Client: The target is a bacterial protein of the 2'-5' RNA ligase family, possibly only one domain of it. Its sequence is: MDQLSALACQSVMACTLPPHITLYSEPLDGAPDASQEQVIDRLQKLADCRQPVQLWPKAIEATRIYTQSLVLRFNTGARAELFPWFIQLRQRSASDCGYRLDPHLSLLYCQDTLERRQELAQRLPLPEGPLLFHRISAVTHPLTINGPADIAACFTIHTCSLS
Client: The binder is a nanobody, numbered straight along its chain. The starting sequence is: QVQLQESGGGLVQAGGSLRLSCAASGRISDSYVMGWFRQAPGKEREFVATVDWDRGRTVYADFVKGRFTLSRDNAKNMVYLQMNSLKPEDTAVYYCGAVDFDDDSEDGTNELYWGQGTQVTVSS

Computed backbone of the complex, before any changes:
């Protein structure tokens, strides 16, 4: 089942996923106003009068999840910073399953063992200072992303710049 | 479960001030974000100000422009909104909201709680 997700992005790369934070995700079948035109209009309204998202790195972690093979976690305040975005997106969702806001940025996708991912995570330097996310995007993608073919199936409907 | 109760709304002249209070009953942990939202007739509910319960970081909507100040009292499970320099555009029902972002529920969703709302009316 394909998903419709709203992402906060650091840069624009057409047809690819830039480094991003997922703000909200819902099943495409259950998304209200899921026509491409309606998605674009909603994204533009959401972006109006909003500043770039600014988050401070806390730690790099390894997980067993392919899309979170190596992830960057963020300091306190990330949830308060993202909550206004999350709640506006959730208020318009018809989905009962909801999306759990879990601020993270995927650094790389790999299929190595958890042990090797953990070894790599220990060697990577934590970025200093805040990361800025200047754009928000609406993207469709497979519910399950287990490899590069699933990444290739992602499609950006629209991207808005934040002031 | 968390229950939220707002108070402090009323009628005030433009340029005046009001202080809204939100009392939370139940356990508020460090994983919560609480705050104020408002809804004018015919409009969607919009964000006003939020606070992270862990460290007290506050975020304000751009239209606030320094006129409103969010504060909290963790010992009393209270969140306040001091509203100064009120304008007729601020007329709305003001809701206290809370989200638990570190929810261990089996369904994996963030639980969202709303109060009943308190009316603020600003006259010219």
């Amino acid at each position: 089942m394909d998903q419709l997700s709203a992402l906060a992005c650091q840069s624009v790369m057409a047809c690819t996923l830039p480094p991003h934070i997922t703000l909200y995700s819902e099943p495409l079948d259950g998304a209200p106003d899921a026509s491409q035109e309606q998605v674009i209009d909603r994204l533009q309204k959401l972006a109006d009068c909003r500043q770039p998202v600014q988050l401070w790195p806390k730690a790099i972690e390894a997980t067993r999840i392919y899309t979170q093979s190596l992830v960057l976690r963020f300091n306190t305040g990330a949830r308060a910073e993202l909550f206004p975005w999350f709640i506006q997106l959730r208020q318009r969702s018809a989905s009962d399953c909801g999306y759990r806001l879990d601020p993270h940025l995927s650094l790389l996708y790999c299929q190595d063992t958890l042990e090797r991912r953990q070894e790599l995570a220990q060697r990577l330097p934590l970025p200093e200072g805040p990361l800025l996310f200047h754009r928000i995007s609406a993207v469709t993608h497979p519910l399950t992303i287990n490899g590069p073919a699933d990444i290739a199936a992602c499609f950006t409907i629209h991207t808005c710049s934040l002031s | 479960q968390v229950q939220l109760q707002e108070s402090g709304g009323g009628l005030v002249q433009a340029g005046g001030s009001l202080r809204l209070s939100c009392a939370a009953s139940g356990r508020i942990s460090d994983s919560y974000v609480m705050g104020w939202f408002r809804q004018a007739p015919g409009k969607e509910r919009e964000f006003v100000a939020t606070v992270d319960w862990d460290r007290g970081r506050t975020v304000y909507a751009d239209f606030v422009k320094g006129r409103f100040t969010l504060s909290r009292d963790n010992a009393k499970n209270m969140v306040y909104l001091q509203m100064n320099s009120l304008k007729p555009e601020d007329t709305a029902v003001y809701y206290c909201g809370a989200v638990d972002f570190d929810d261990d529920s089996e369904d994996g969703t963030n639980e969202l709680y709303w109060g009943q709302g308190t009316q603020v009316t600003v006259s010219s």
Client: How does it sit on the target?

Consultant: First, a caution: every structure and every outcome discussed here is computed, and nothing has been measured. In the model, the nanobody leans mainly on a target helix running from about Arg79 to Arg92, and on the loops around Thr76 and Arg100. From CDR1, Val33 packs against the target's Arg79, Ala80 and Phe83. From CDR2, Arg57 forms a salt bridge with Glu81, and Asp52 forms one with Arg79. In CDR3, Val99 and Phe101 meet Phe83, Leu112 rests on Ile87 and Arg90, and Asn110 hydrogen-bonds to the backbone of Leu101. The framework helps too: Phe37, Phe47 and Trp114 add greasy contacts, while Glu44 pairs with Arg92.

Client: The first round changes two residues together, V33D in CDR1 and L112F in CDR3. Would the pair make the binder better?

Consultant: Probably not; the prediction looks worse, so the starting design remains the parent sequence. Val33 and Leu112 both make nonpolar contacts, the first with Ala80 and Phe83, the second with Ile87. With the pair in place, the model no longer settles on a dependable arrangement. A charged Asp probably suits the Ala80 and Phe83 surface poorly, but this round cannot divide the blame between the two substitutions.

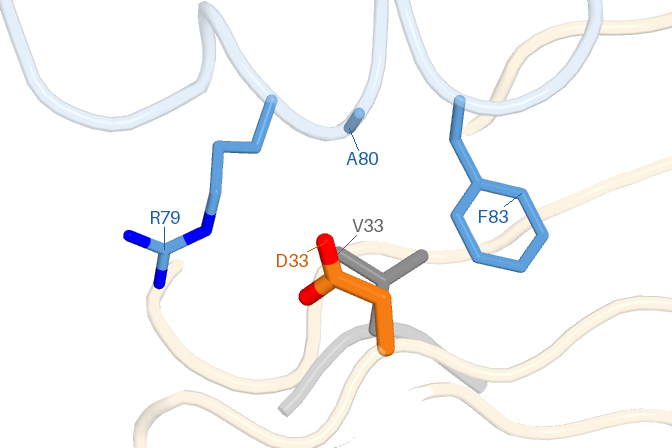
V33D beside the target's Arg79, Ala80 and Phe83, with the old side chain in gray, the new one in orange and the target's residues in blue. Here and below, any dashes link polar atoms that lie close in one sampled model; the discussion ignores those that don't recur across predictions.

Client: Next is T109P, in CDR3. If it were made, would you call the result a stronger or weaker binder?

Consultant: Stronger, by prediction, and T109P joins the parent sequence. Thr109 packs against the target's Gly98. Pro109 keeps that contact, and its backbone adds a hydrogen bond to Arg100. Nearby, the backbone of Asp102 also bonds to Arg100, and Arg57 now packs on Glu81 as well as pairing with it. Proline's stiffness may help hold the loop in place, though that is an inference.

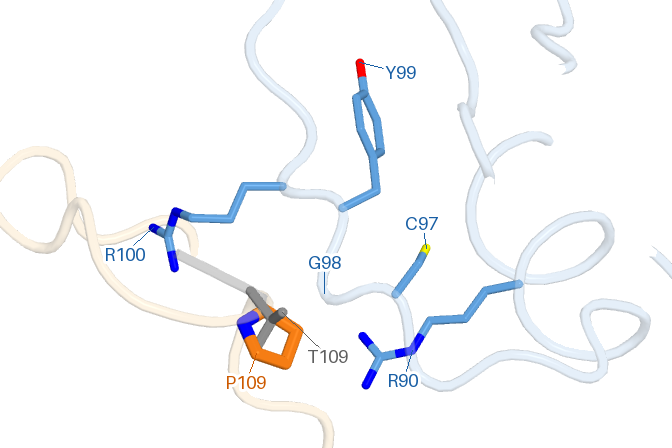
T109P near the target's Arg90, Cys97, Gly98, Tyr99 and Arg100.

Client: In CDR2, take D52S on that new parent. Describe the binding consequence.

Consultant: None, as far as the prediction shows; the parent sequence stands. Asp52 no longer has its starting salt bridge with Arg79 in this parent, and only grazes Thr76, Gly77 and Ala80. Ser52 touches Ala80 just as lightly. With so little contact at stake, losing the charge seems to cost nothing here.

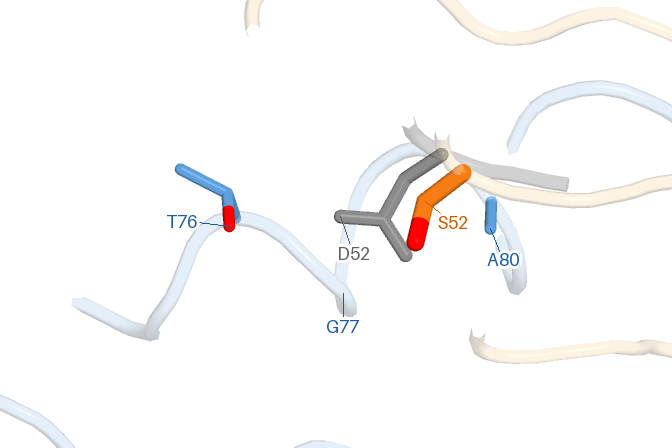
D52S near the target's Thr76, Gly77 and Ala80.

Client: One position earlier, does V51T confer improved recognition of the target?

Consultant: No; predicted recognition is unaffected, and the parent sequence is kept. Val51 has only a glancing contact with the target's Ala80, and Thr51 has the same. The two side chains are similar in size, so the added polarity probably matters little at such a marginal spot.

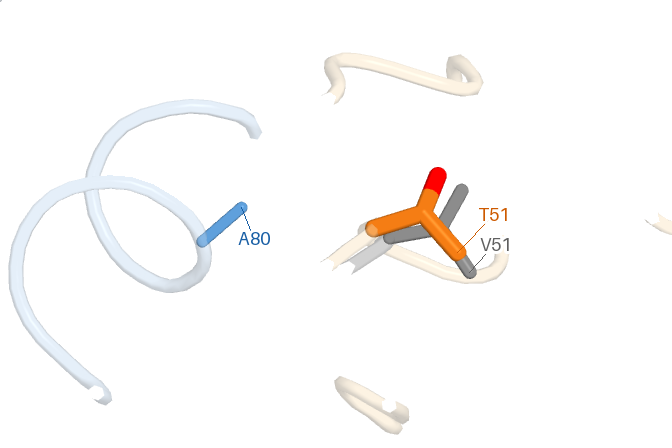
V51T near the target's Ala80.

Client: Further along the CDR2 side, V59A trims a side chain. Does the variant still hold onto the target as well as before?

Consultant: No, it is predicted to hold on less well, and Val59 stays. Val59 packs against the target's Glu81. With Ala59, the model gives no placement reliable enough to read contacts from. The likely reason is size: alanine offers less surface to fill that space.

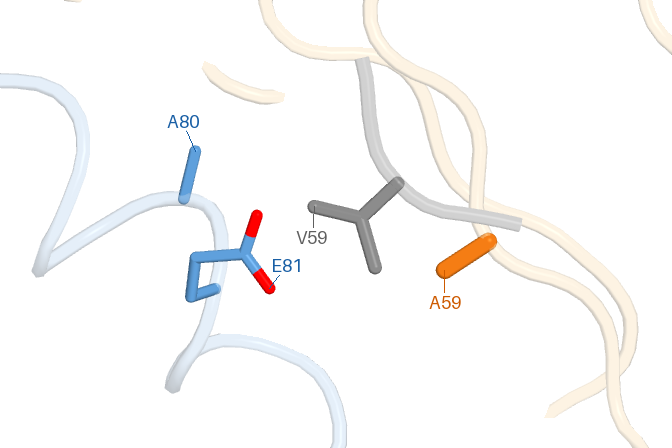
V59A near the target's Ala80 and Glu81.

Client: Now a double change, R57L in CDR2 with F101P in CDR3. Would it make the binder better?

Consultant: Probably not; it looks far worse, and the parent sequence is unchanged. Arg57 packs on Trp56 and Gly77 and forms a salt bridge with Glu81, while Phe101 packs on Arg79 and Leu101 of the target. The double variant has no trustworthy modelled pose. Leucine cannot pair with Glu81 and proline lacks an aromatic ring, so either loss could contribute, but the round does not separate them.

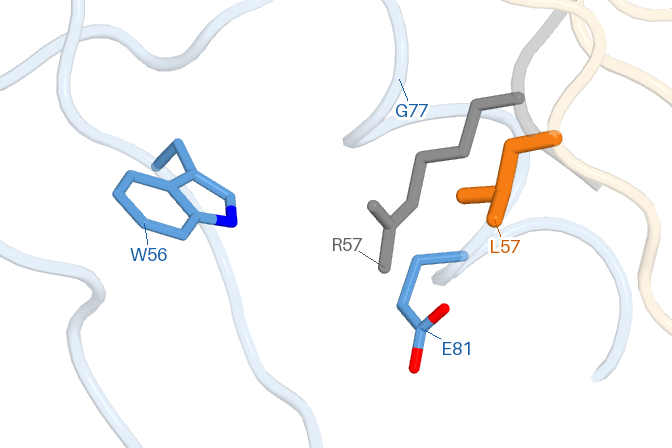
R57L near the target's Trp56, Gly77 and Glu81.

Client: What about R57K alone? Stronger or weaker?

Consultant: Neither; the prediction is comparable to before, and Arg57 is retained. Lys57 keeps the salt bridge with Glu81 but gives up the packing on Trp56 and Gly77. That suggests the positive charge counts for more here than arginine's broader contact.

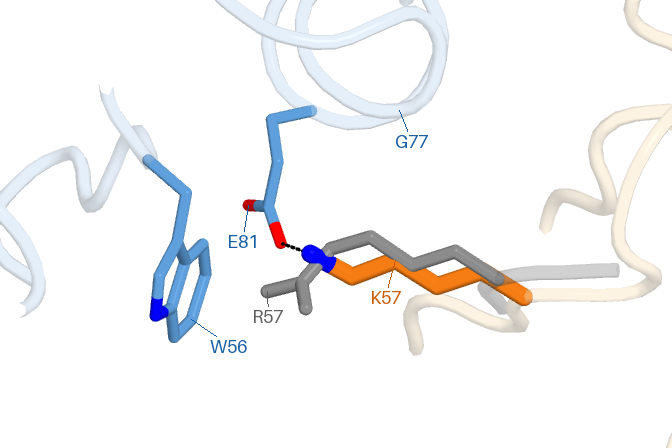
R57K near the target's Trp56, Gly77 and Glu81.

Client: Back in CDR3, describe the consequence of L112Y.

Consultant: Decline, according to the prediction, so Leu112 remains. It packs on the target's Ile87 and Arg90. Once tyrosine replaces it, the model loses any clear view of the interface. A large aromatic ring may simply be too bulky for this spot, though without a firm pose that stays a guess.

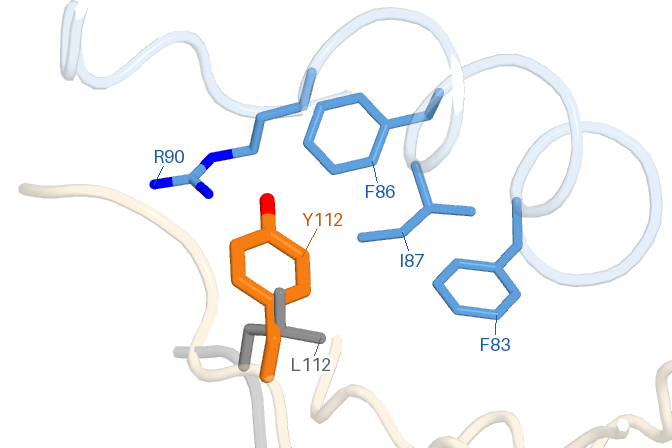
L112Y near the target's Phe83, Phe86, Ile87 and Arg90.

Client: In CDR2 again, does D54H confer improved recognition?

Consultant: No; recognition is predicted to be unaffected, and the parent sequence holds. Asp54 hydrogen-bonds to the target's Thr76. His54 packs on Thr76 instead, while Arg57 loses its packing on Glu81. One modest contact seems to stand in for another, with no net effect.

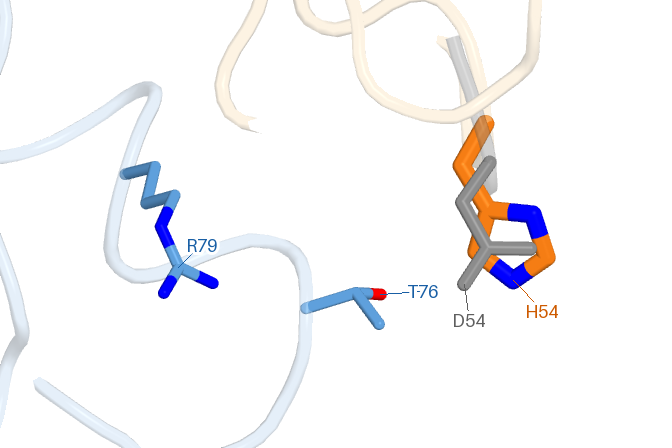
D54H near the target's Thr76 and Arg79.

Client: S105G removes a small side chain in CDR3. Does the variant hold on as well as before?

Consultant: Yes, just as well by prediction, though with no gain, so Ser105 stays. Its contact is a hydrogen bond from its own backbone to the target's Arg100. Gly105 makes no lasting contact at all. The lost bond therefore appears to contribute little.

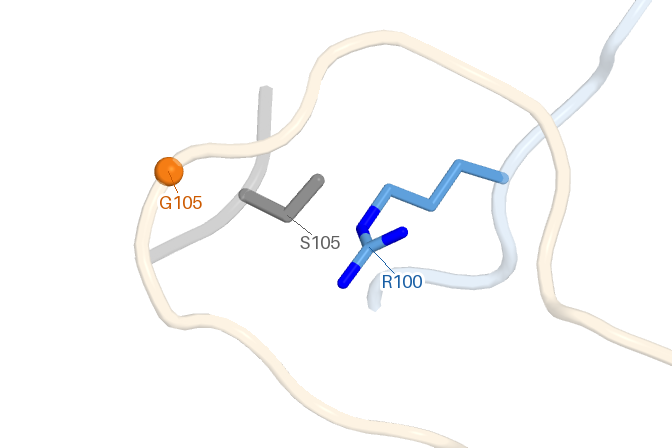
S105G near the target's Arg100.

Client: Nearby, N110V swaps a polar side chain for a greasy one. Would it make the binder better?

Consultant: Probably not; it looks worse, and Asn110 is kept. The Asn110 side chain hydrogen-bonds to the backbone of the target's Leu101 and packs on Arg100, while its backbone bonds to Arg90. The valine variant yields no pose worth interpreting. Valine's side chain cannot hydrogen-bond, which probably explains at least part of the drop.

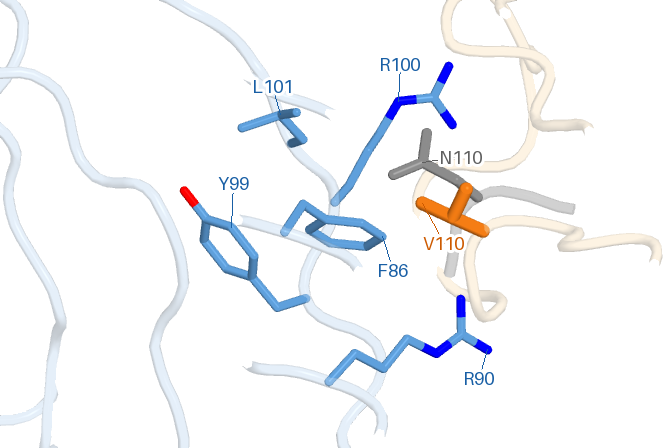
N110V near the target's Phe86, Arg90, Tyr99, Arg100 and Leu101.

Client: Returning to position 54, would D54Q give a stronger or weaker binder?

Consultant: Neither; it is predicted to be comparable to before, so Asp54 remains. The hydrogen bond from Asp54 to Thr76 gives way to a light touch from Gln54. As with histidine, losing that bond makes no visible difference, which suggests the position carries little of the binding.

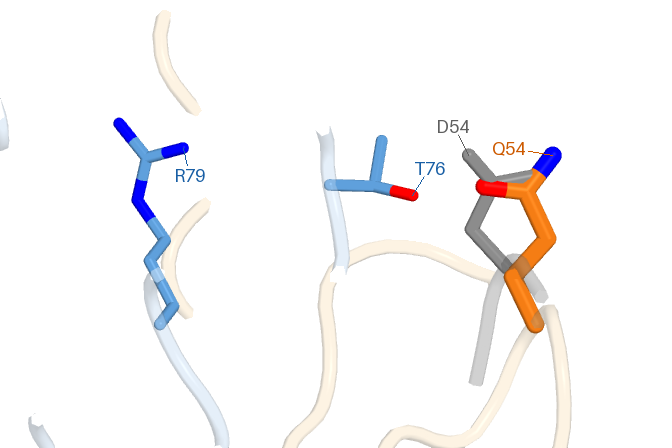
D54Q near the target's Thr76 and Arg79.

Client: And F101I in CDR3?

Consultant: Decline, again as a prediction, and Phe101 stays in the parent sequence. Phe101 packs on the target's Arg79 and Leu101. Ile101 still packs on Arg79, and its backbone gains a hydrogen bond there, but the contact with Leu101 goes. So does the backbone bond between Asp102 and Arg100. Isoleucine lacks the wide, flat ring that probably lets phenylalanine span both residues.

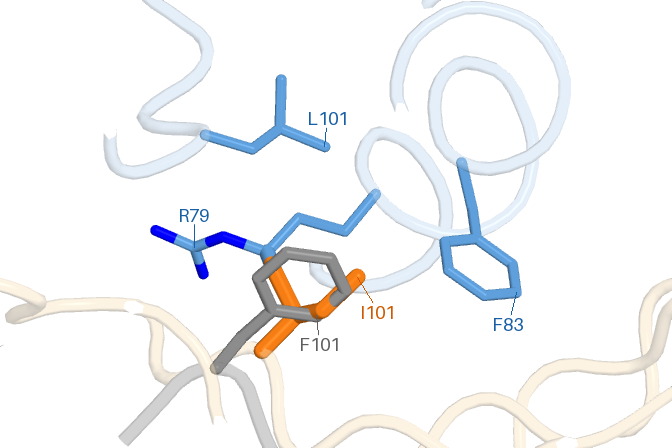
F101I near the target's Arg79, Phe83 and Leu101.

Client: R55E reverses a charge in CDR2. Does it confer improved recognition?

Consultant: Yes, recognition is predicted to improve by a large margin, and R55E is carried forward. Arg55 only skims the target's Asn75 and Thr76. Glu55 packs on both, and its side chain hydrogen-bonds to the backbone of Gly77. Asp52 now packs on Thr76 and Gly77, and the backbone of Arg45 bonds to Gln91. Two contacts go: Arg57 packing on Glu81 and Asp62 packing on Gln51. The shorter, acidic side chain seems to suit this loop better than the long, basic one.

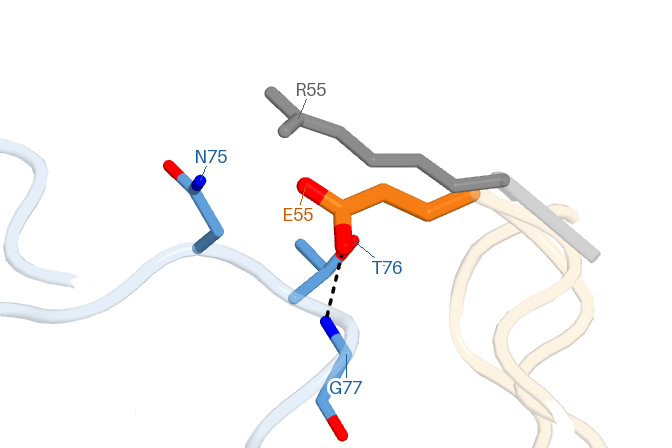
R55E near the target's Asn75, Thr76 and Gly77.

Client: If an acid works there, try the shorter one, E55D. Does the variant hold on as well as its new parent?

Consultant: No, it is predicted to hold on far less well, so Glu55 stays. Asp55 hydrogen-bonds to Thr76 but loses the packing on Asn75 and Thr76 and the bond to the backbone of Gly77. Asp52 loses its hydrogen bond to Thr76 and its packing on Gly77, and Leu112 no longer packs on Phe83. Arg57 regains its packing on Glu81, which does not make up the difference. Both acids carry the same charge, so the shorter reach is the likely cause.

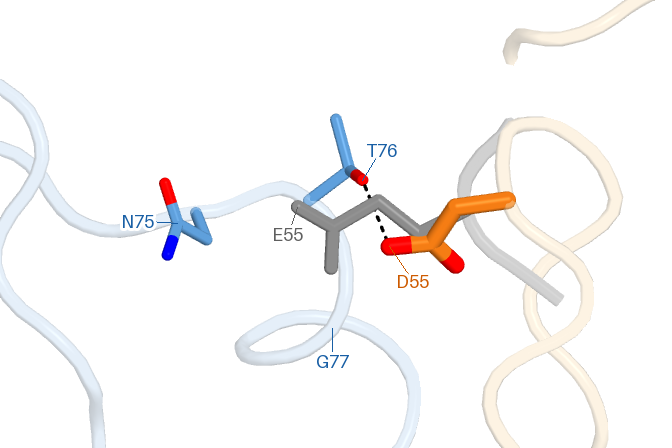
E55D near the target's Asn75, Thr76 and Gly77.

Client: With Glu55 in place, would D54Y make the binder better?

Consultant: Probably not; the prediction looks unchanged, and Asp54 is retained. Asp54 both hydrogen-bonds to and packs on the target's Thr76, and Tyr54 keeps only the packing. Meanwhile Glu55 gains a bond to the backbone of Thr76, and Arg57 packs on Glu81 again. These small gains and losses may cancel out.

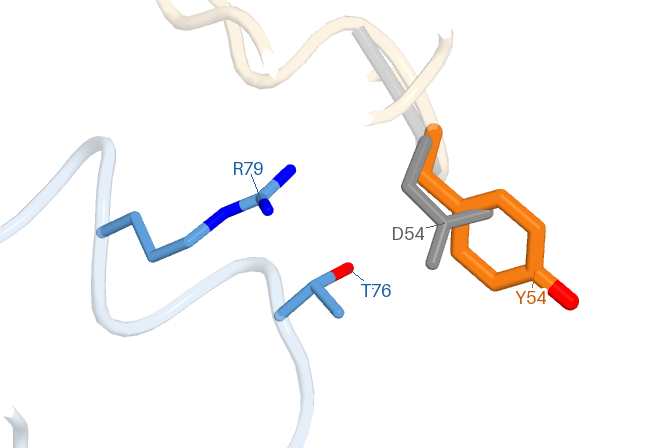
D54Y near the target's Thr76 and Arg79.

Client: Another pair, both in CDR3: V99L and L112E. Stronger or weaker?

Consultant: Stronger, by prediction, and both substitutions enter the parent sequence. Val99 packs on the target's Phe83, and the larger Leu99 reaches Phe86 as well. Leu112 packs on Phe83, Ile87 and Arg90; Glu112 trades that for a salt bridge with Arg90. Around them, Phe37 reaches Pro84, Thr50 packs on Ala80, and the backbone of Phe47 bonds to Gln88. Asp54 loses its bond to Thr76, and the backbone of Asn110 loses its bond to Arg90. More greasy surface and a new charge pair both make chemical sense, but the credit cannot be split.

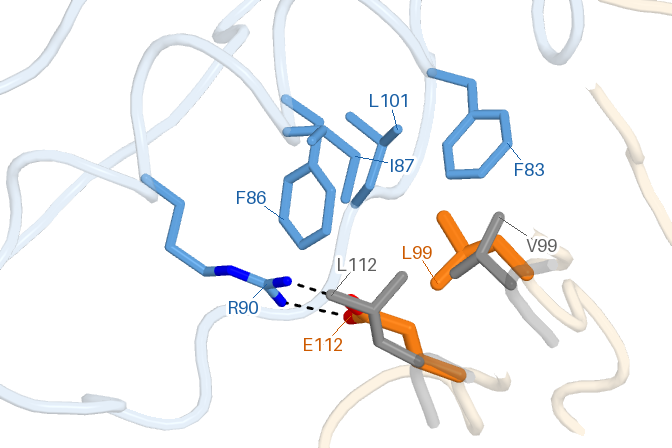
V99L and L112E near the target's Phe83, Phe86, Ile87, Arg90 and Leu101.

Client: On this parent, V33Q revisits CDR1. What is its consequence?

Consultant: Decline, and a large one by prediction, so Val33 is kept. Val33 packs on the target's Arg79, Ala80 and Phe83. With Gln33, the modelled interface loses its definition. Glutamine is larger and polar, a probable mismatch for a spot lined partly by Ala80 and Phe83.

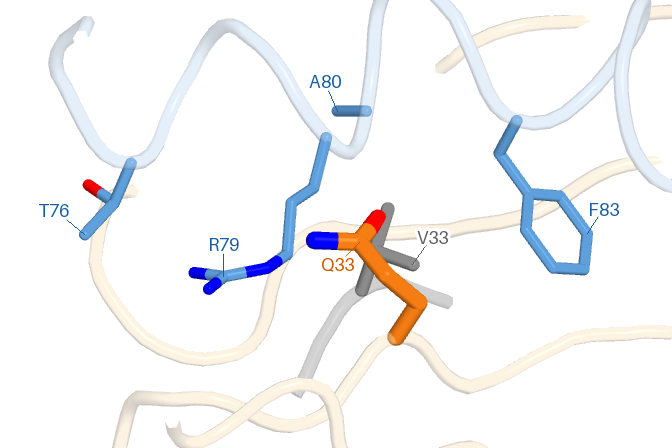
V33Q near the target's Thr76, Arg79, Ala80 and Phe83.

Client: Which design stands as the overall best?

Consultant: The parent sequence carrying T109P, R55E, V99L and L112E, which is predicted to bind far better than the starting design.
Consultant: Its full sequence is: QVQLQESGGGLVQAGGSLRLSCAASGRISDSYVMGWFRQAPGKEREFVATVDWDEGRTVYADFVKGRFTLSRDNAKNMVYLQMNSLKPEDTAVYYCGALDFDDDSEDGPNEEYWGQGTQVTVSS

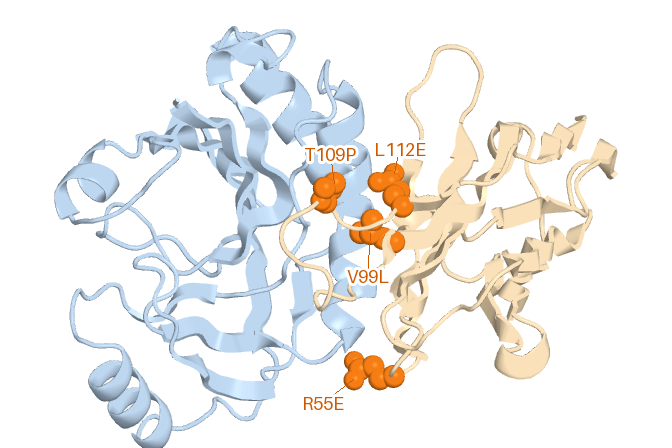
The whole final complex, with the target in pale blue, the binder in pale orange and the side chains that differ from the start shown as orange spheres.

Client: So what does this target want from a binder?

Consultant: The predictions favor a greasy core over the helix around Ala80 and Phe83. Val33 belongs there: glutamine fails on its own, and aspartate fails as part of a pair. Val59 should keep its bulk. Leucine at 99 looks favorable, though it is tested only alongside L112E. Phe101 should stay aromatic, since isoleucine is predicted to be worse.

Around that core, polar groups need the right partner and the right length. Position 55 wants glutamate, which meets the loop from Asn75 to Gly77; arginine and the shorter aspartate both fare far worse. Position 57 wants a positive charge facing Glu81, and lysine serves as well as arginine. Asn110 should keep its side-chain bond to the backbone of Leu101. At 112, avoid large aromatic rings; glutamate facing Arg90 looks promising, with its share of the gain unproven. Proline at 109 suits the loop near Gly98 and Arg100.

Positions 51, 54 and 105 tolerate the changes tried, so they are poor places to look for large gains. Position 52 tolerates serine too, but that is tested before Glu55 arrives and Asp52 takes up firmer contacts with Thr76 and Gly77, so it deserves more caution now.